# Editing a helical minibinder against a SnoaL-like protein

The surface that the binder covered on its target, a SnoaL-like domain-containing protein from Actinomycetes, was largely helical. Nonpolar side chains formed a patch there, bordered by charged residues from the helices and from neighbouring strands and loops.

Target sequence: MSEATEHTRDVAKRWFSALTGGDFATALSLLADDVEWINYRPVPGYNDDMKWIGTLHSRDEVAESVRVFAGQCDVVSEELLDLVVEGEKAAGIIHEISRVKETGIDFEIVFTHWLTVRDGRIVRWESHTDPSQIIRAIRGDAPQAKAAS

Starting binder, 94 residues: SDAADAGLSPEERAERRAARRVRGLKLARIALGEFRAQLRRLARMGVNARTKRQARASYNMYFAVVPVLLPDPDDLARYRRRFDAVFDAFMGPQ

Computed backbone of the complex, before any changes:
């Protein structure tokens, strides 16, 4: 395994451990100051009730988006399911259960953190996972959990 | 940065610092209100091991975010005390 792959693995493991453990101070410290953070593409009328999403260009903007997310949702649980690392790139698969504060409805989502690591820092973060269950929970629709309709 | 400030008069630099501070204090006030509201919601659900874990998760998030909002150390220290007071009241004696 290459030296670059091992450095990337170390940063990625710290990132996911911090996130799933709720250590946001460590998680934010792993971001480059000028990190490129791509969290969904906003589409008017579809996912724009998720007020925390979009493309951000600094650690400061990411911290604000974390605040905005926490204003809308409570995290019930997060778990890292899988991690693949190659060169400067890492992909981690997260299982998340969260609750929308306004509606009280839980959503369950499996989403990808696609990372680029340079000089011991995350310089790019990206995720485009299907937001449909989040949107339904925000709008007050019951989830389709347990295959019940 | 120093480079972004290079062409500014002393008056313009002071205006930038004041604007950054005002914005940070506004956002910190909003954040504290959000935290209070969250802990009130958790208290209505019951103060127990589950809601204490949720309160700590919320506290940890604000602990990470607020220093970004408040670069002035006196402002930060004051808001730290406010967040701690709200958190300690929910958590109770340990």
């Amino acid at each position: 395994m290459s030296e670059a792959t091992e450095h990337t693995r170390d940063v990625a493991k710290r990132w996911f451990s911090a996130l799933t453990g709720g250590d946001f101070a460590t998680a934010l410290s792993l971001l480059a100051d000028d990190v490129e953070w791509i969290n969904y593409r906003p589409v008017p009328g579809y996912n724009d009730d998720m007020k925390w999403i979009g493309t951000l260009h600094s650690r400061d903007e990411v911290a604000e988006s974390v605040r905005v997310f926490a204003g809308q949702c409570d995290v019930v649980s997060e778990e890292l399911l899988d991690l693949v690392v190659e060169g400067e790139k890492a992909a981690g698969i997260i299982h998340e259960i969260s609750r929308v504060k306004e509606t009280g409805i839980d959503f369950e989502i499996v989403f990808t953190h696609w990372l680029t690591v340079r000089d011991g820092r995350i310089v790019r973060w990206e995720s485009h996972t299907d937001p449909s269950q989040i949107i339904r929970a925000i709008r007050g629709d019951a989830p389709q959990a347990k295959a019940a309709s | 940065s120093d480079a972004a400030d290079a062409g500014l008069s002393p008056e313009e630099r002071a205006e930038r610092r004041a604007a950054r501070r005002v914005r940070g204090l506004k956002l910190a006030r909003i954040a504290l209100g959000e935290f209070r509201a969250q802990l009130r919601r958790l208290a209505r659900m019951g103060v127990n091991a589950r809601t204490k874990r949720q309160a700590r998760a919320s506290y940890n998030m604000y602990f990470a975010v607020v220093p970004v909002l408040l670069p002035d150390p006196d402002d930060l220290a004051r808001y730290r005390r406010r967040f701690d007071a709200v958190f300690d009241a929910f958590m109770g004696p340990q």

At the outset, binder helix 2 laid Met61, Ala64, Val65 and Val68 across target Phe24, Ala25, Ala63, Val66 and Ala70, with binder Tyr62 resting on target Arg67. From binder helix 1, Glu34 formed a salt bridge with that arginine, and Gln38 hydrogen-bonded to target Asp74 and Lys101.

Each variant was made from the best design so far, called the parent. All structures and effects on binding were computed, not measured.

## V65D

V65D, in helix 2, was predicted to be deleterious and was not kept. Binder Val65 had lain against target Ala63 and Val66, whereas the aspartate variant could not be placed reliably. A carboxylate there would probably shed water without gaining a polar partner.

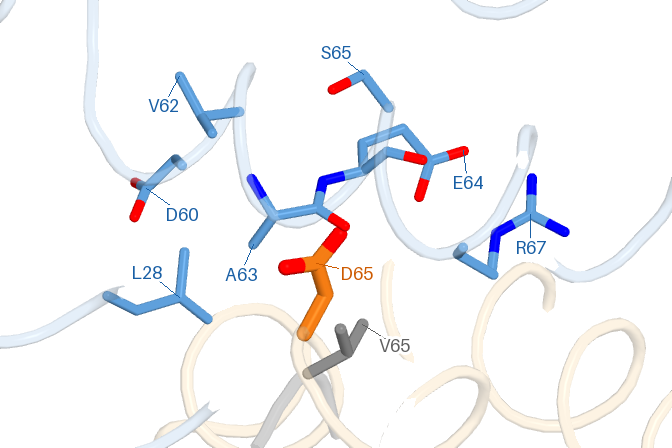
V65D laid onto the parent's pose near target Ala63 and Arg67, with the old side chain gray, the new one orange and target residues blue. In every panel, a dashed line is a polar contact in that particular model; the discussion ignores those that don't recur across predictions.

## N60A

N60A gave a poorer predicted binder, and the parent stood. Binder Asn60, in helix 2, had no persistent contact with the target, yet the alanine variant lacked a well-defined binding mode. The contacts did not explain the loss.

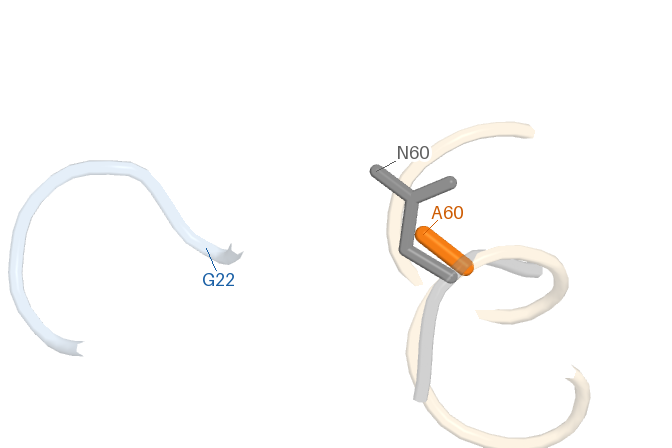
N60A beside target Gly22.

## Q54R

Q54R was predicted to be beneficial and was carried forward. In binder helix 2, Gln54 had only grazed target Arg99. The longer, positive arginine formed a salt bridge with target Asp74, which plausibly outweighed its closeness to the like charge of Arg99. Elsewhere, binder Ala31 met target Arg67, and binder Tyr62 gained packing and a backbone hydrogen bond at target Ala70. Binder Gln38 lost its bond to target Lys101, and binder Met61 left target Val66 and Arg67.

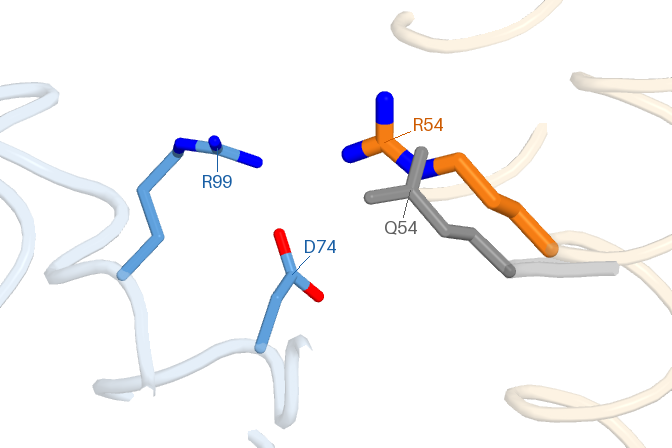
Q54R with target Asp74 and Arg99.

## E34R+Y62T

E34R+Y62T was predicted to bind far worse and was discarded. Binder Glu34 had paired with target Arg67, while binder Tyr62 had covered target Arg67 and Ala70 and hydrogen-bonded to the latter's backbone. No dependable pose emerged for the variant. Facing arginine with arginine and removing the aromatic ring could each have hurt, but their effects were not separated.

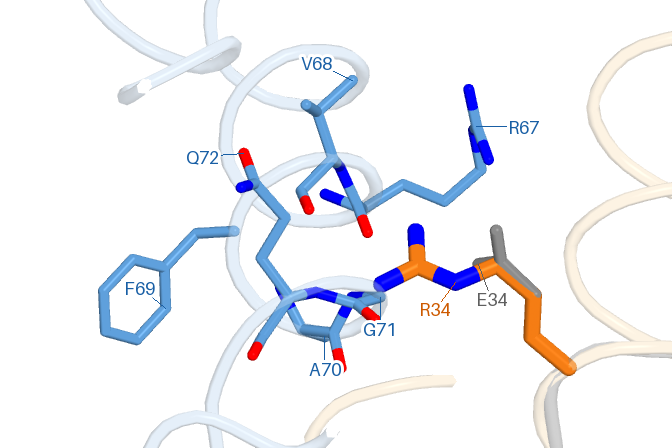
E34R laid onto the parent's pose near target Arg67, Ala70 and Gly71.

## Y62W+L69H

Y62W+L69H, both in helix 2, was expected to be a much weaker binder and was dropped. In the parent, Tyr62 had engaged target Arg67 and Ala70, and binder Leu69 had just brushed target Asp60. The variant's placement was uncertain. Tryptophan is bulkier than tyrosine and lacks its hydroxyl, so it may have fitted poorly, though the histidine could also have been responsible.

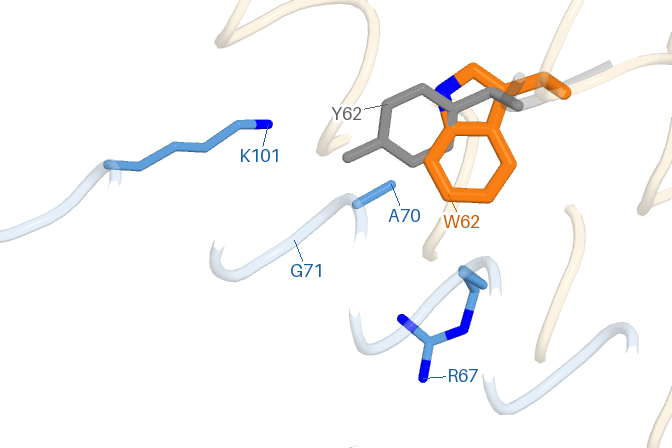
Y62W laid onto the parent's pose, with target Arg67, Ala70, Gly71 and Lys101.

## Q38D

Q38D, in helix 1, produced a better predicted binder and became the parent. Binder Gln38 had hydrogen-bonded to target Asp74. Aspartate instead formed a salt bridge with target Lys101, at the price of sitting near the negative Asp74. Attraction to the lysine apparently mattered more on this mixed-charge border.

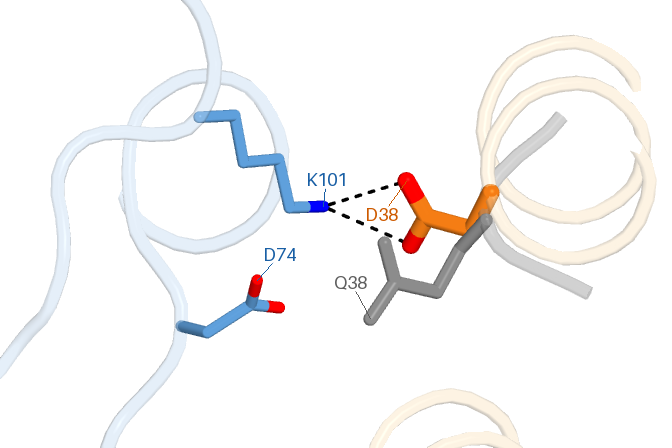
Q38D with target Asp74 and Lys101.

## R23S

R23S was predicted to be strongly deleterious and was rejected. Binder Arg23, in helix 1, had no steady partner on the target, and the serine variant had no reliable pose, so the contacts offered no explanation. Serine's lower helix propensity or the lost positive charge may have played a part.

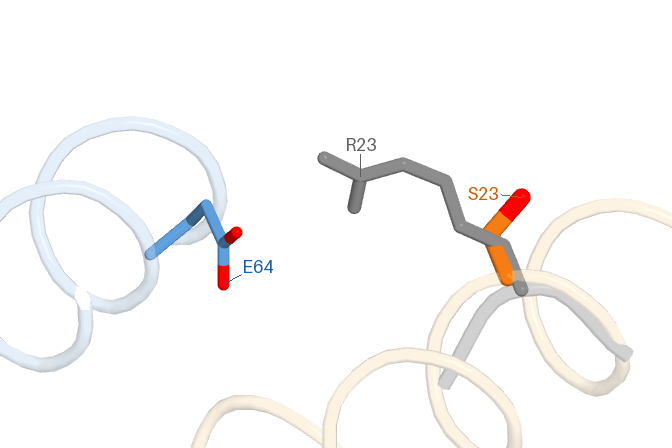
R23S laid onto the parent's pose near target Glu64.

## D38Q+A85D

D38Q+A85D was a far poorer predicted binder, leaving the parent in place. The first edit removed the binder aspartate that paired with target Lys101. The second put a charge into helix 3, where binder Ala85 had made no lasting target contact. The complex could not be modelled with confidence, and neither edit could be blamed alone.

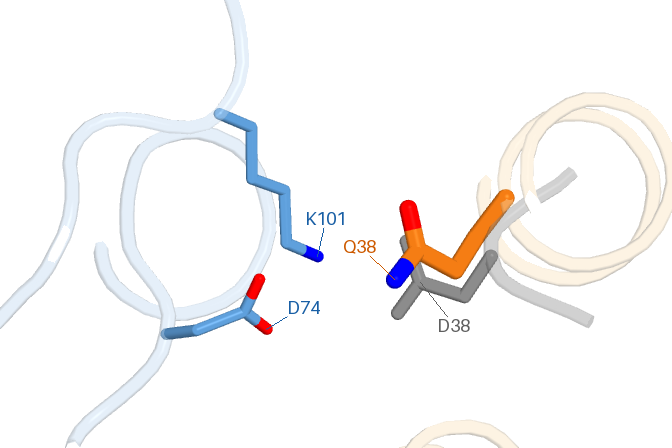
D38Q with target Asp74 and Lys101.

## R78E

R78E was predicted to bind better and was retained. Neither arginine nor glutamate at this position in binder helix 3 touched the target consistently, although binder Ile30 newly settled against target Arg67. The benefit was presumably indirect, perhaps arising from a lower positive charge on the binder or a small shift of its helices.

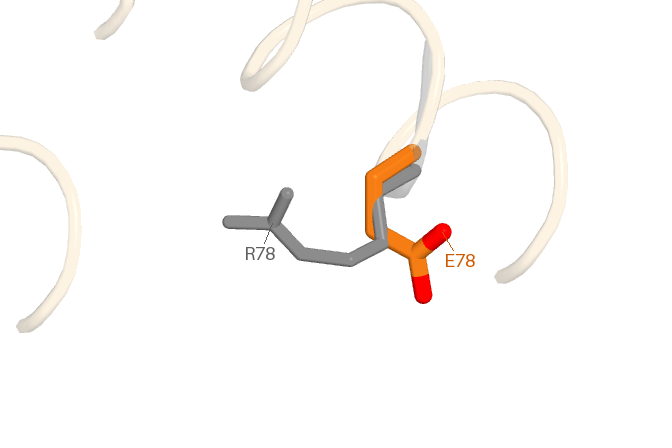
R78E, with no target residue near enough to be drawn.

## Y62D+V68K

Y62D+V68K was predicted to be highly deleterious and was set aside. Binder Tyr62 had rested on target Arg67 and Ala70 and bonded to the backbone of Ala70 and Gly71, while binder Val68 had nestled against target Leu28, Arg59 and Ala63. The variant adopted a different pose, in which its Asp62 had no stable contact and its Lys68 paired with target Asp141. Together, the new charges probably made helix 2 unsuited to the nonpolar patch.

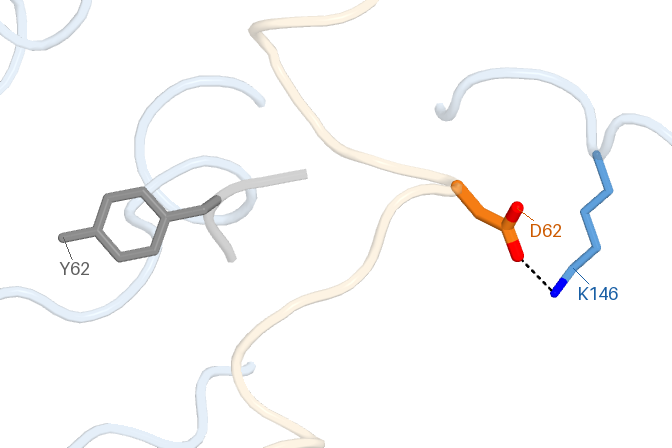
Y62D near target Lys146, with the parent laid onto the new pose.

## V65N

V65N was expected to be a much weaker binder and was not adopted. Binder Val65 had contacted target Ala63 and Val66, whereas asparagine touched target Leu28 and Ala63. Binder Asn60 gained a hydrogen bond to the backbone of target Gly22, but binder Arg20, Leu27 and Ile30 lost their respective contacts with target Asp60, Glu64 and Arg67. Taken with V65D, this suggested that the site disfavored polar side chains even when they were uncharged.

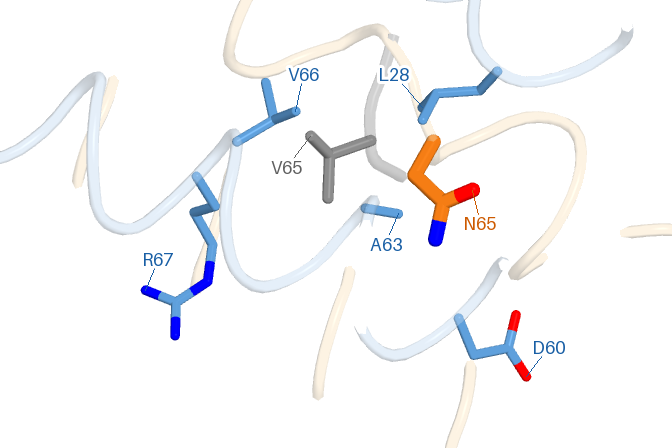
V65N among target Leu28, Asp60, Ala63, Val66 and Arg67.

## D38Q+M45N

D38Q+M45N was predicted to bind far worse, so the parent remained. Binder residue 38 traded its salt bridge with target Lys101 for a hydrogen bond to target Asp74. Binder residue 45, also in helix 1, had no regular target contact before or after. Undoing the favorable Q38D probably contributed, but the share due to M45N was unknown.

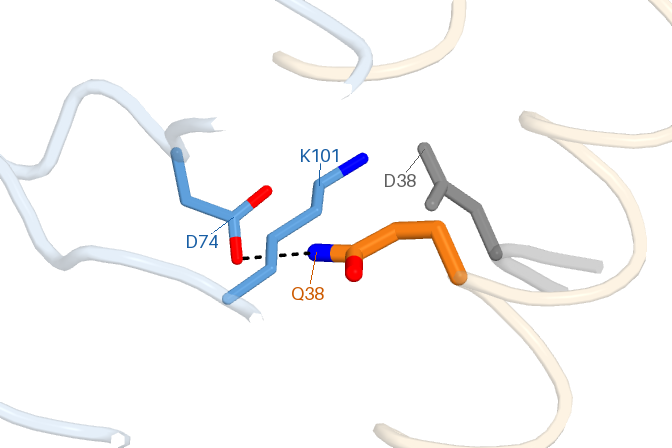
D38Q beside target Asp74 and Lys101.

## A4L+P67Q

A4L+P67Q was expected to be a stronger binder, and both edits were carried forward. Neither original residue had held a target contact. Leu4, in the binder's N-terminal loop, now leaned on target Asp34, binder Gln67 skimmed target Ala25, and binder Leu69 gained packing against target Asp60. Either the added leucine contact or the removal of a proline from helix 2 could have helped.

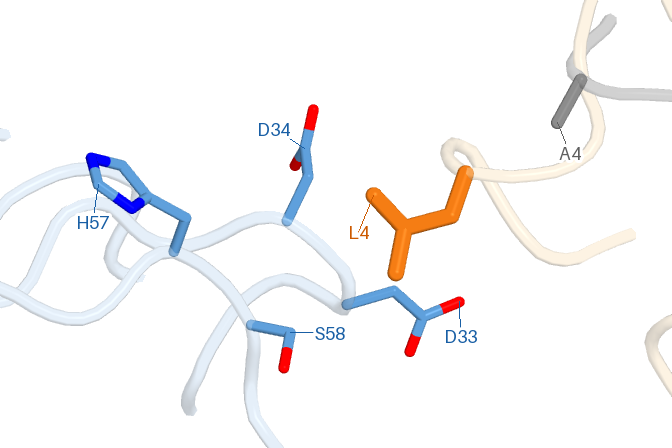
A4L near target Asp33, Asp34, His57 and Ser58, with the parent laid onto the new pose.

## V68Y

V68Y was a poorer predicted binder and was not kept. Tyrosine preserved the valine's contacts with target Leu28, Arg59 and Ala63, and added packing and hydrogen bonds at target Asp60. Binder Arg23 also paired with Asp60, and binder Asp38 pressed against target Lys101. However, binder Leu4, Leu27 and Ala31 parted from target Asp34, Glu64 and Arg67, respectively. The large ring seemed to gain local contacts at the expense of the wider fit.

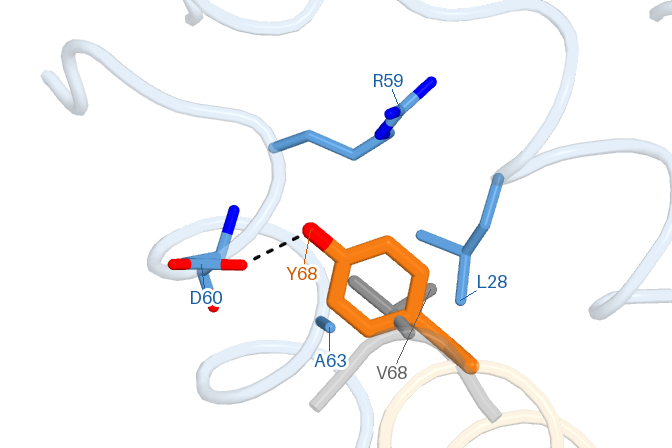
V68Y with target Leu28, Arg59, Asp60 and Ala63.

## A57R

A57R was predicted to be roughly neutral, and alanine stayed. Binder Ala57, in helix 2, had no sustained target contact, while arginine reached target Phe24 and Val75. The cost of bringing a charge near nonpolar groups may have cancelled the extra packing.

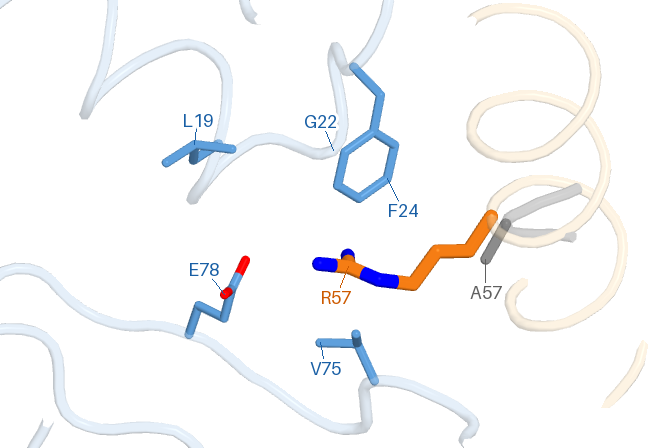
A57R near target Phe24, Val75 and Glu78.

## E34D

E34D was predicted to bind about as well as the parent, which was retained. The shorter acid kept the salt bridge with target Arg67, and binder Arg54 gained a hydrogen bond to the backbone of target Val75. Charge appeared to matter more than length at binder position 34.

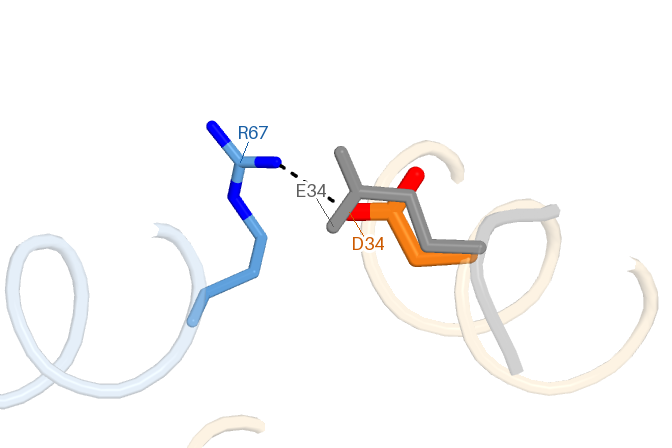
E34D with target Arg67.

## R54K

R54K made essentially no predicted difference to binding and was not carried forward. In this parent, Arg54 no longer bridged to target Asp74 and merely lay near the like charge of target Arg99, as did the lysine. Either long, basic side chain seemed acceptable, so the earlier gain may not have depended on that particular bridge.

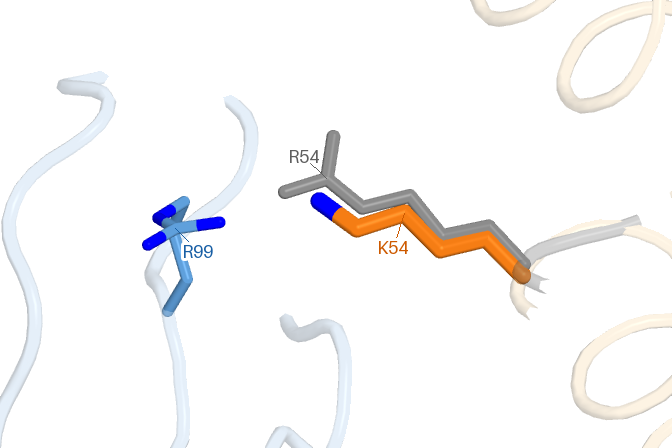
R54K with target Arg99.

## A64F

A64F was predicted to be strongly deleterious and was discarded. Binder Ala64 had sat against target Phe24 and Ala25. Phenylalanine kept both and reached target Leu28, but binder Val68 lost contact with target Arg59. New backbone hydrogen bonds from binder Asp2 and Ala3 to target Asp33 did not compensate. The ring was probably too bulky where a methyl group had let the helices approach closely.

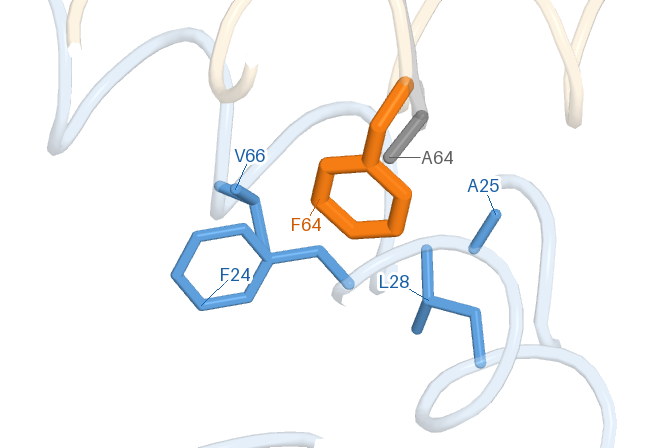
A64F among target Phe24, Ala25, Leu28 and Val66.

## The resulting design

The best design carried A4L+Q38D+Q54R+P67Q+R78E. It was predicted to bind far better than the starting binder, and its interface was modelled with confidence.

Final sequence: SDALDAGLSPEERAERRAARRVRGLKLARIALGEFRADLRRLARMGVNARTKRRARASYNMYFAVVQVLLPDPDDLAEYRRRFDAVFDAFMGPQ

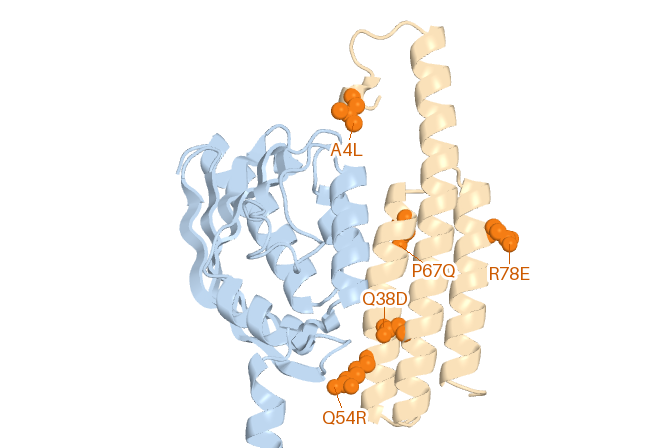
The whole final complex, with the target pale blue, the binder pale orange and side chains that differ from the start as orange spheres.

## What this target wanted from a binder

The predictions favored a compact nonpolar face on binder helix 2. In the final model, binder Met61 covered target Phe24, Val66, Phe69 and Ala70, although it was never edited. Alanine suited binder position 64 against target Phe24 and Ala25, and valine suited binder positions 65 and 68 around target Ala63. Binder Tyr62 combined packing on target Arg67 and Ala70 with a hydrogen bond to the backbone of target Gly71. Every variant replacing it was predicted to bind far worse, though each carried a second edit.

Around this core, the predictions favored either acid at binder position 34 for target Arg67, aspartate at binder position 38 for target Lys101, and arginine or lysine at binder position 54. They also preferred binder Arg23, Asn60 and Glu78 to the alternatives tried, for reasons that direct contacts did not reveal, and supported binder Leu4 and Gln67 as a pair.

The changes to avoid, by these predictions, were polar side chains at binder position 65, aromatic bulk at 64 or 68, and probably new charges at 62 and 68 or a positive charge facing target Arg67. Added contacts alone did not ensure better predicted binding, and a close fit with complementary charges at its edge appeared to count for more.